Reshaping a minibinder against a HigB family toxin

The target is a type II toxin-antitoxin system HigB family toxin from Planctomycetota.

Target sequence: MRVISKWRLREFWVSRKNDAASSQRSLSAWYKLAENAAWNNFGALRQTFGSADQVGNCVVFDVGNNRFRLIGRINYVKGILYVLRVMDHREYDKKHWVDDCGCHQPPPKKPAHTKKAPGNDAPATRRRK

Starting binder: NITIDEILTAIDKAVTKTIDKYEPEIIKNPKLDKLKWDLLTEFSEILKKIKELLKELGFKEEQ

Backbone model:
């Protein structure tokens, strides 16, 4: 995949006060795997990154054994992975990235009837814009 | 002693920061979203060409 862009990963690990070197190693390993991969769909992506999750239009990657979350949007036809955010688990758990990255905007053009999992869809930080 | 990586990073950062500013609006509009992906495809090719030109001009990849 064309990963856009490595400077975002660099800015994140440079900002780390106590773990910059290990953060750099983990994010660089992720970048190399993603750059060398050619995914046609999310199923193929999960063969490379088994812990990756789809959240609306966003894909969430686990980096550094649950230390970091990388939020991206992917165009499989163009072969592009667009990096939106990199954050630690504390910032990830606040859920601000869901709205900030537009993960549910606009709603997909499809039937709205999906079974809703109780308690998973209503974080306290959800906002309407 | 500016490097190829520094030049390409500066260009990349300018483009991607602009896209980030408008991403919530872009994702809502199918025409803008298509434009974004088409531009990112062309942009990636342009960066490759700029990199090759800078190598031919004798710039170093990094310090």
């Amino acid at each position: 995949m064309r990963v856009i862009s490595k400077w975002r990963l660099r800015e994140f690990w440079v900002s780390r006060k106590n773990d910059a070197a290990s953060s750099q190693r983990s994010l660089s390993a992720w970048y190399k795997l993603a750059e060398n991969a050619a995914w046609n769909n999310f199923g193929a992506l999960r063969q490379t990154f088994g812990s990756a999750d789809q959240v609306g239009n966003c894909v969430v990657f686990d980096v550094g054994n649950n230390r970091f979350r990388l939020i991206g949007r992917i165009n499989y036809v163009k072969g592009i992975l667009y990096v939106l955010r990199v954050m630690d688990h504390r910032e990830y758990d606040k859920k601000h990235w869901v709205d900030d990255c537009g993960c549910h905007q606009p709603p997909p053009k499809k039937p709205a009837h999906t079974k809703k999992a109780p308690g998973n869809d209503a974080p306290a930080t959800r906002r309407r814009k | 002693n500016i490097t190829i990586d520094e030049i390409l990073t500066a260009i990349d950062k300018a483009v991607t920061k602009t896209i980030d500013k408008y991403e919530p609006e872009i994702i809502k509009n199918p025409k803008l979203d298509k434009l974004k992906w088409d531009l990112l495809t062309e942009f990636s090719e342009i960066l490759k060409k700029i990199k090759e030109l800078l190598k031919e001009l004798g710039f170093k990849e990094e310090q």

Every structure and every change in binding described here comes from prediction, not measurement.

The first trial makes the replacement T9D in the binder's first helix, where T9 only grazes the target's W7 and R10. If T9D is applied, binding is predicted to stay about flat. The aspartate rests against W7 and forms a salt bridge with R10, but binder I19 and K28 lose contacts, which may cancel the gain. The starting design remains the parent, the best design so far, on which the next trial builds.

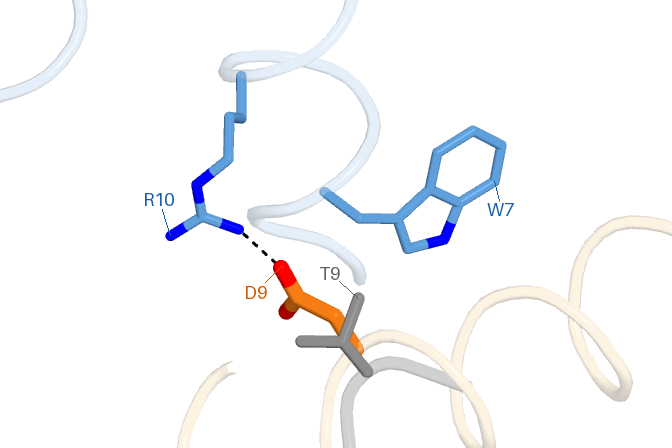
T9D beside target W7 and R10, with the old side chain gray, the new one orange and target residues blue. Only one of the repeated predictions is pictured each time, with dashes for its possible hydrogen bonds; the text counts only contacts that most of the models share.

T9V changes the same lightly engaged threonine. This variant is predicted to be a worse binder than the parent and is set aside. Valine just brushes target W7 and no longer reaches R10, suggesting that a polar group is a better neighbor for that arginine.

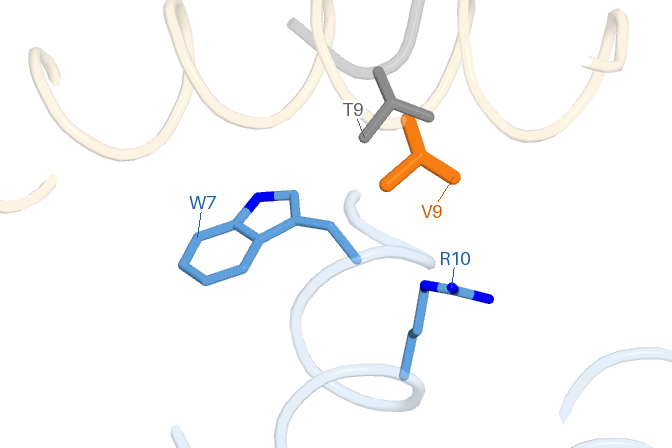
T9V with target W7 and R10.

T41E alters the second helix, where T41 has a backbone hydrogen bond with target R2. The binder bearing T41E outperforms the parent in the prediction and takes its place. The glutamate lies against target K78 and forms a salt bridge with it, while binder W37 also gains contact with K78. A longer, negative side chain probably helps by reaching this lysine.

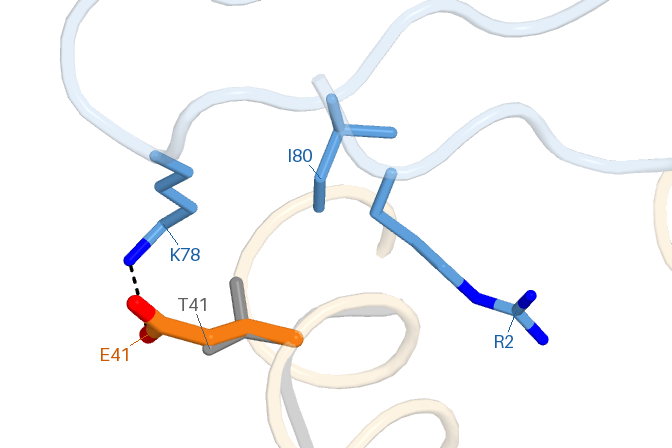
T41E with target R2, K78 and I80.

D20E lengthens a first-helix aspartate that pairs with target R8 and hydrogen bonds to target Y82. As a result, predicted affinity decreases, so D20 stays. Glutamate keeps the salt bridge, but the bond to Y82 disappears and the binder shifts. Side-chain length appears to matter here as well as charge.

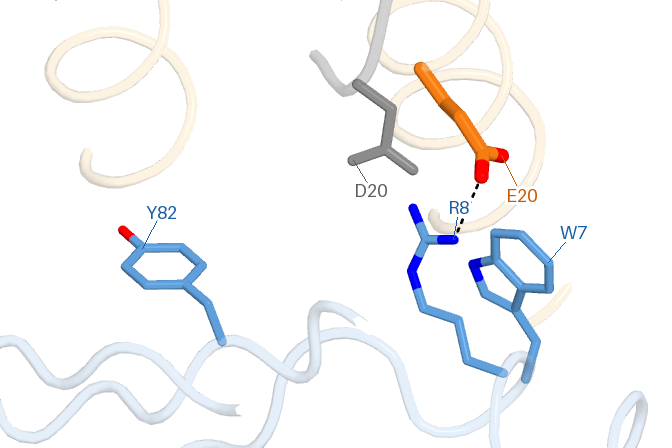
D20E with target W7, R8 and Y82.

P30N replaces a second-helix proline that rests on target P108. Swapped into the parent, it leaves modelled binding essentially unchanged and is not kept. Asparagine finds no lasting partner, so the contact with P108 seems dispensable.

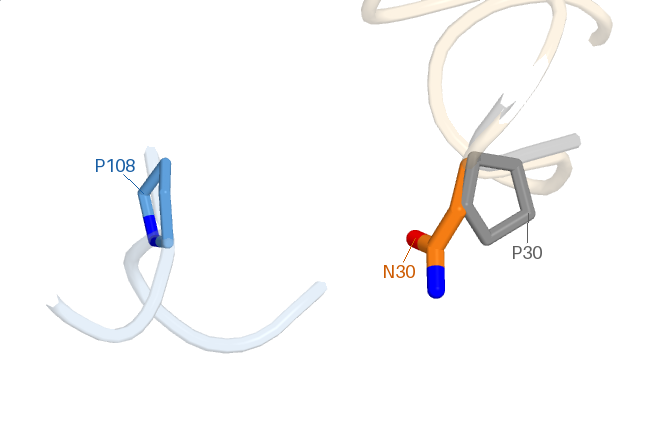
P30N with target P108.

K13N shortens a first-helix lysine that lies against target W7 and forms a salt bridge with target E11. As far as predicted binding goes, K13N is severely detrimental, and K13 stays. Asparagine still touches W7, but the salt bridge is gone, as is the hydrogen bond from binder T16 to W7. Lysine likely fits because it offers both a hydrocarbon stem for the ring and a positive tip for the acid.

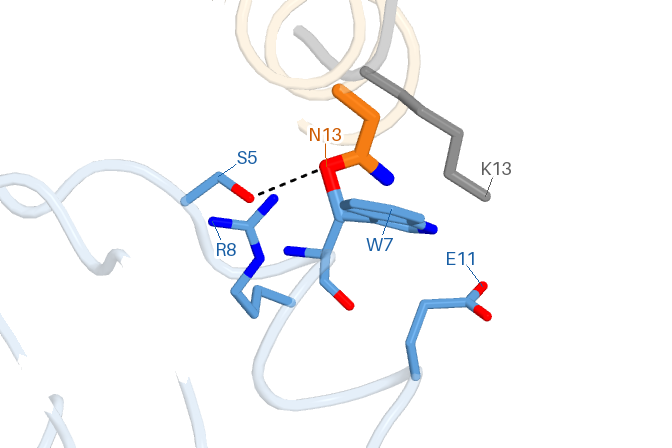
K13N with target S5, W7, R8 and E11.

L47V changes a second-helix leucine with no persistent target contact. If it is applied, binding is expected to go down, so the parent stands. Valine makes no lasting contact either, and small rearrangements elsewhere do not clearly explain the loss. Its lower tendency to form helices may contribute.

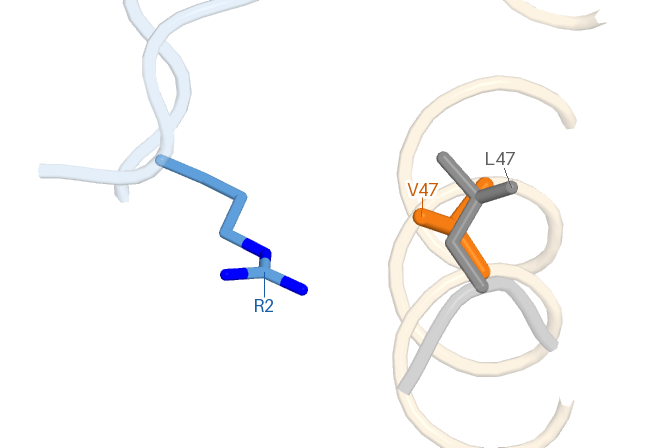
L47V with target R2.

T9D returns, now in the parent carrying E41, where T9 hydrogen bonds to target R10. This variant is predicted to be a worse binder than the parent and is dropped. D9 again meets target W7 and pairs with R10, but binder D5 loses its own salt bridge to R10. The acids may compete for the arginine in this background, a reminder that the same replacement can fare differently in different parents.

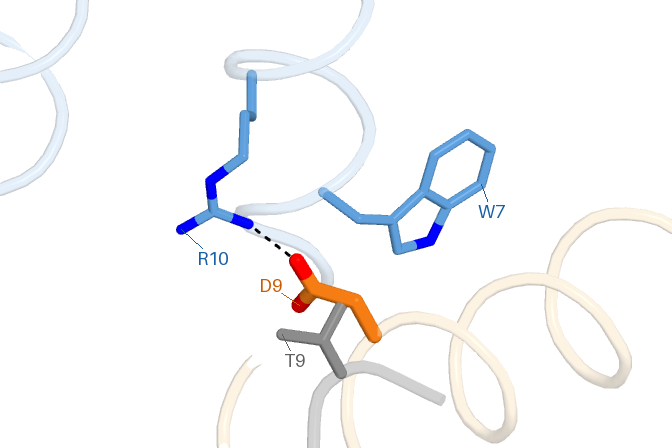
T9D with target W7 and R10.

D12V replaces a first-helix aspartate that hydrogen bonds to target S5 and leans on target W7. The binder bearing D12V is predicted to perform much like the parent, which is retained. Valine only skims target I4, S5 and W7, while binder I19 regains contact with target Y82. The aspartate's contribution may be modest or easily offset.

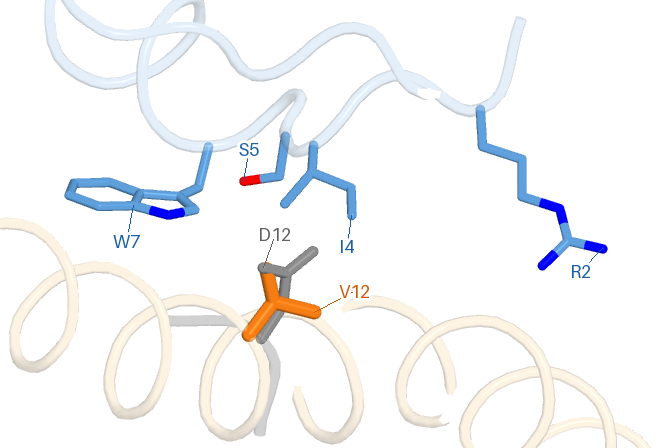
D12V with target R2, I4, S5 and W7.

K36F replaces a second-helix lysine that sits near another positive charge, target R73. As a result, computed affinity increases, and this variant becomes the parent. Phenylalanine settles against target Y82, and binder E23, I27 and L40 pick up contacts. Relief of repulsion and new aromatic packing probably both help, though this trial cannot separate them.

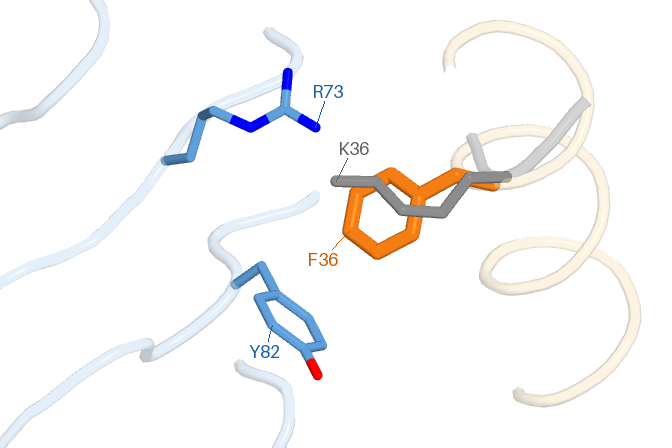
K36F with target R73 and Y82.

D33W changes a second-helix aspartate that forms a salt bridge with target R73. Swapped into the parent, it impairs predicted binding and is discarded. Tryptophan lies against target R73 and P108, but the charge pair is lost, along with packing by binder E23 and I27. Bulk seems a poor substitute for a complementary charge here.

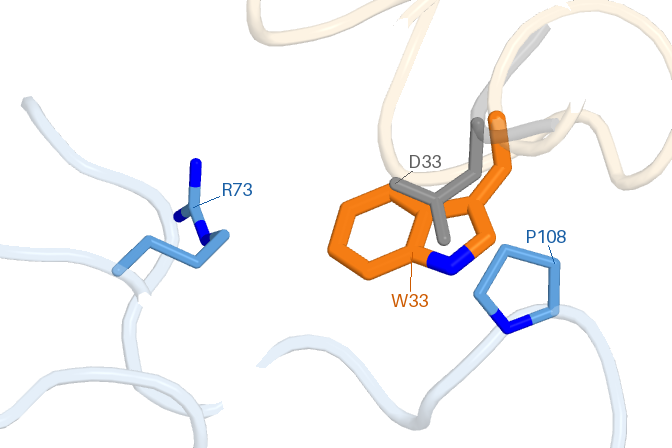
D33W with target R73 and P108.

I26G removes a first-helix side chain that has no stable contact with the target. For modelled binding, I26G is detrimental, so I26 stays. The contacts are unchanged and offer no explanation. Flexible glycine may destabilize the helix.

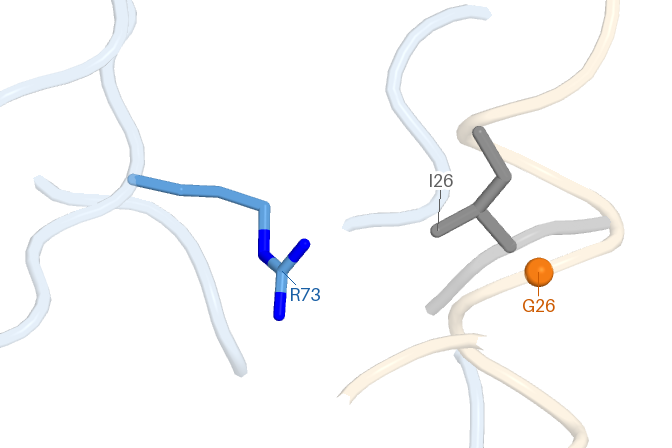
I26G with target R73.

E23Y replaces a first-helix glutamate that pairs with target R73 and touches target L84. If it is applied, binding is predicted to go up, and Y23 is carried forward. Tyrosine hydrogen bonds to R73 and keeps the contact with L84. Its ring may suit the leucine better while its hydroxyl still serves the arginine, apparently outweighing contacts lost at binder T16 and I27.

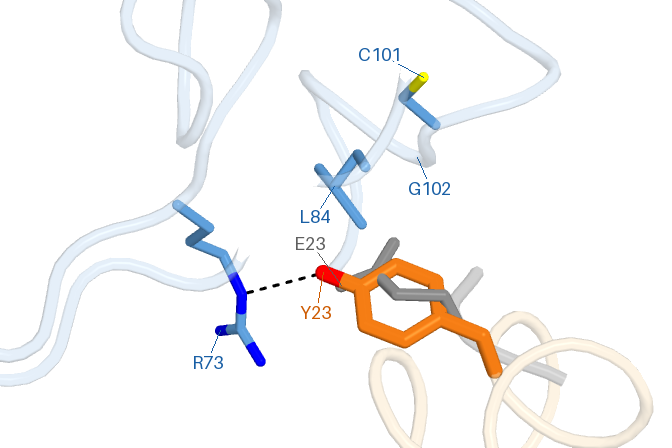
E23Y with target R73, L84, C101 and G102.

D20R reverses the charge of the aspartate that engages target R8 and Y82. This variant is predicted to be a far worse binder than the parent and is rejected. Arginine lies against target W7 and R8, bringing like charges together, and loses the bond to Y82. It also pairs with target E11, which binder K13 gives up. Together with D20E, this suggests that the position needs a short acid.

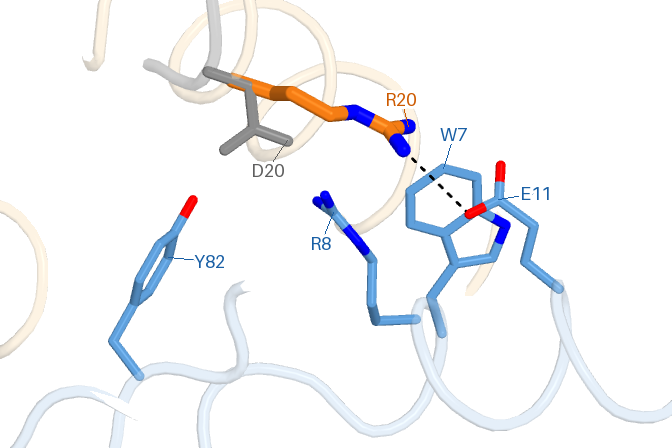
D20R with target W7, R8, E11 and Y82.

K48R changes a second-helix lysine near the similarly charged target R2. The binder bearing K48R underperforms the parent in the prediction, so K48 stays. Arginine has no steady partner, binder K13 loses its salt bridge, and binder D20 loses its hydrogen bond to target Y82. These distant losses may account for the decline, but local contacts do not show why they occur.

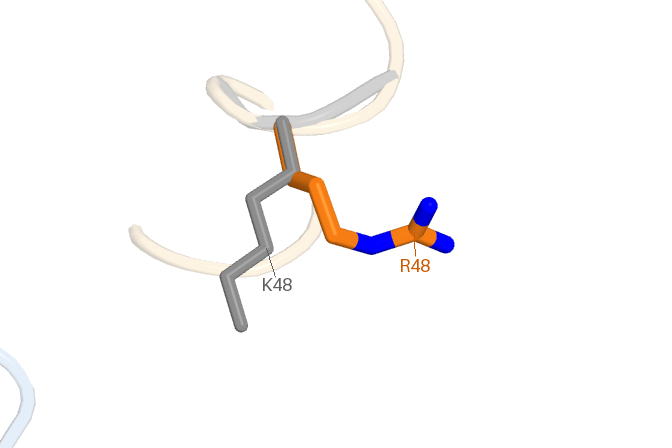
K48R, with the old binder laid onto the new pose and no target residue close enough to draw.

W37Q replaces a second-helix tryptophan nestled among target R73, I74, N75, K78, I80 and Y82. As a result, predicted affinity decreases sharply, and W37 is retained. Glutamine hydrogen bonds to N75 and touches K78 but gives up the remaining packing, while binder D20 and Y23 lose hydrogen bonds. The broad ring probably anchors this whole region.

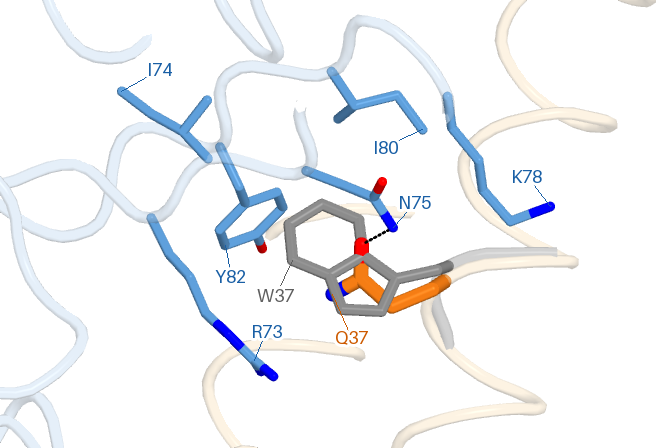
W37Q with target R73, I74, N75, K78, I80 and Y82.

I27K puts a charge in place of a first-helix isoleucine that rests on target R73, G102 and Q105. Swapped into the parent, it weakens computed binding and is not kept. Lysine pairs with target D99 and touches D100, but the binder shifts, and its D5, T9 and D12 lose their polar links to target R10 and S5. The new salt bridge seems to come at the expense of the wider fit.

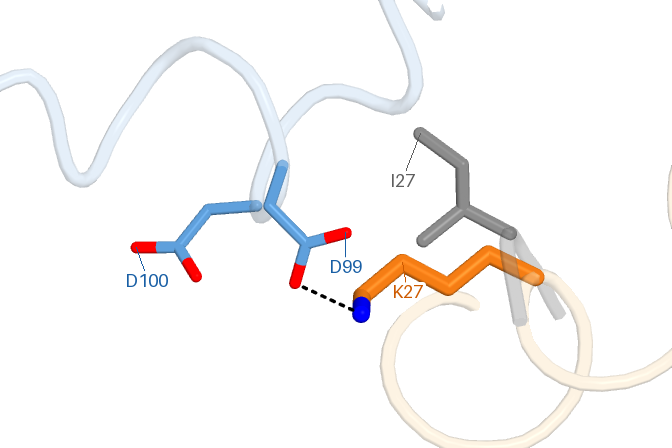
I27K with target D99 and D100, the old binder laid onto the new pose.

The best design carries T41E, K36F and E23Y. It is predicted to bind far better than the starting design, and its interface is modelled with confidence.

Final binder: NITIDEILTAIDKAVTKTIDKYYPEIIKNPKLDKLFWDLLEEFSEILKKIKELLKELGFKEEQ

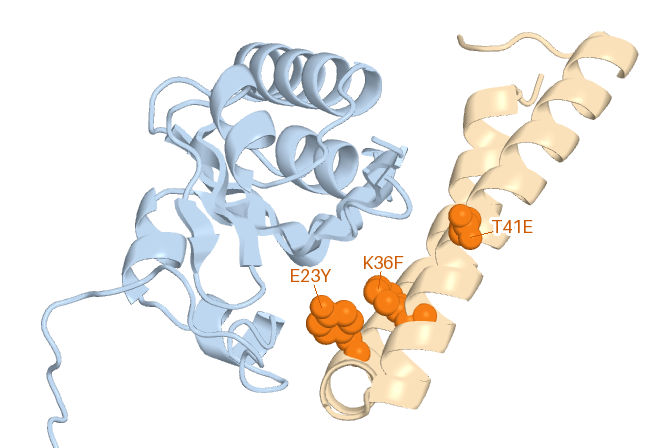
The whole final complex, with the target pale blue, the binder pale orange and the side chains that differ from the start as orange spheres.

The predictions favor a binder that combines aromatic packing with well-placed charges. The largest losses point to binder W37, K13 and D20 as mainstays: a broad ring for the target patch around I80 and Y82, a long positive side chain for target W7 and E11, and a short acid for target R8 and Y82. Around them, the predictions prefer phenylalanine at binder position 36, tyrosine at 23, isoleucine at 27, and acids at 33 and 41 facing target R73 and K78, respectively. Binder positions 12 and 30 tolerate the replacements tried, while position 9 gains nothing from aspartate or valine.

The predictions argue against positive side chains beside target R8 or R73, and against new contacts that displace established ones. They also favor keeping binder K48 over arginine, and keeping binder I26 and L47 over poorer helix formers, even though neither of those two holds on to the target directly.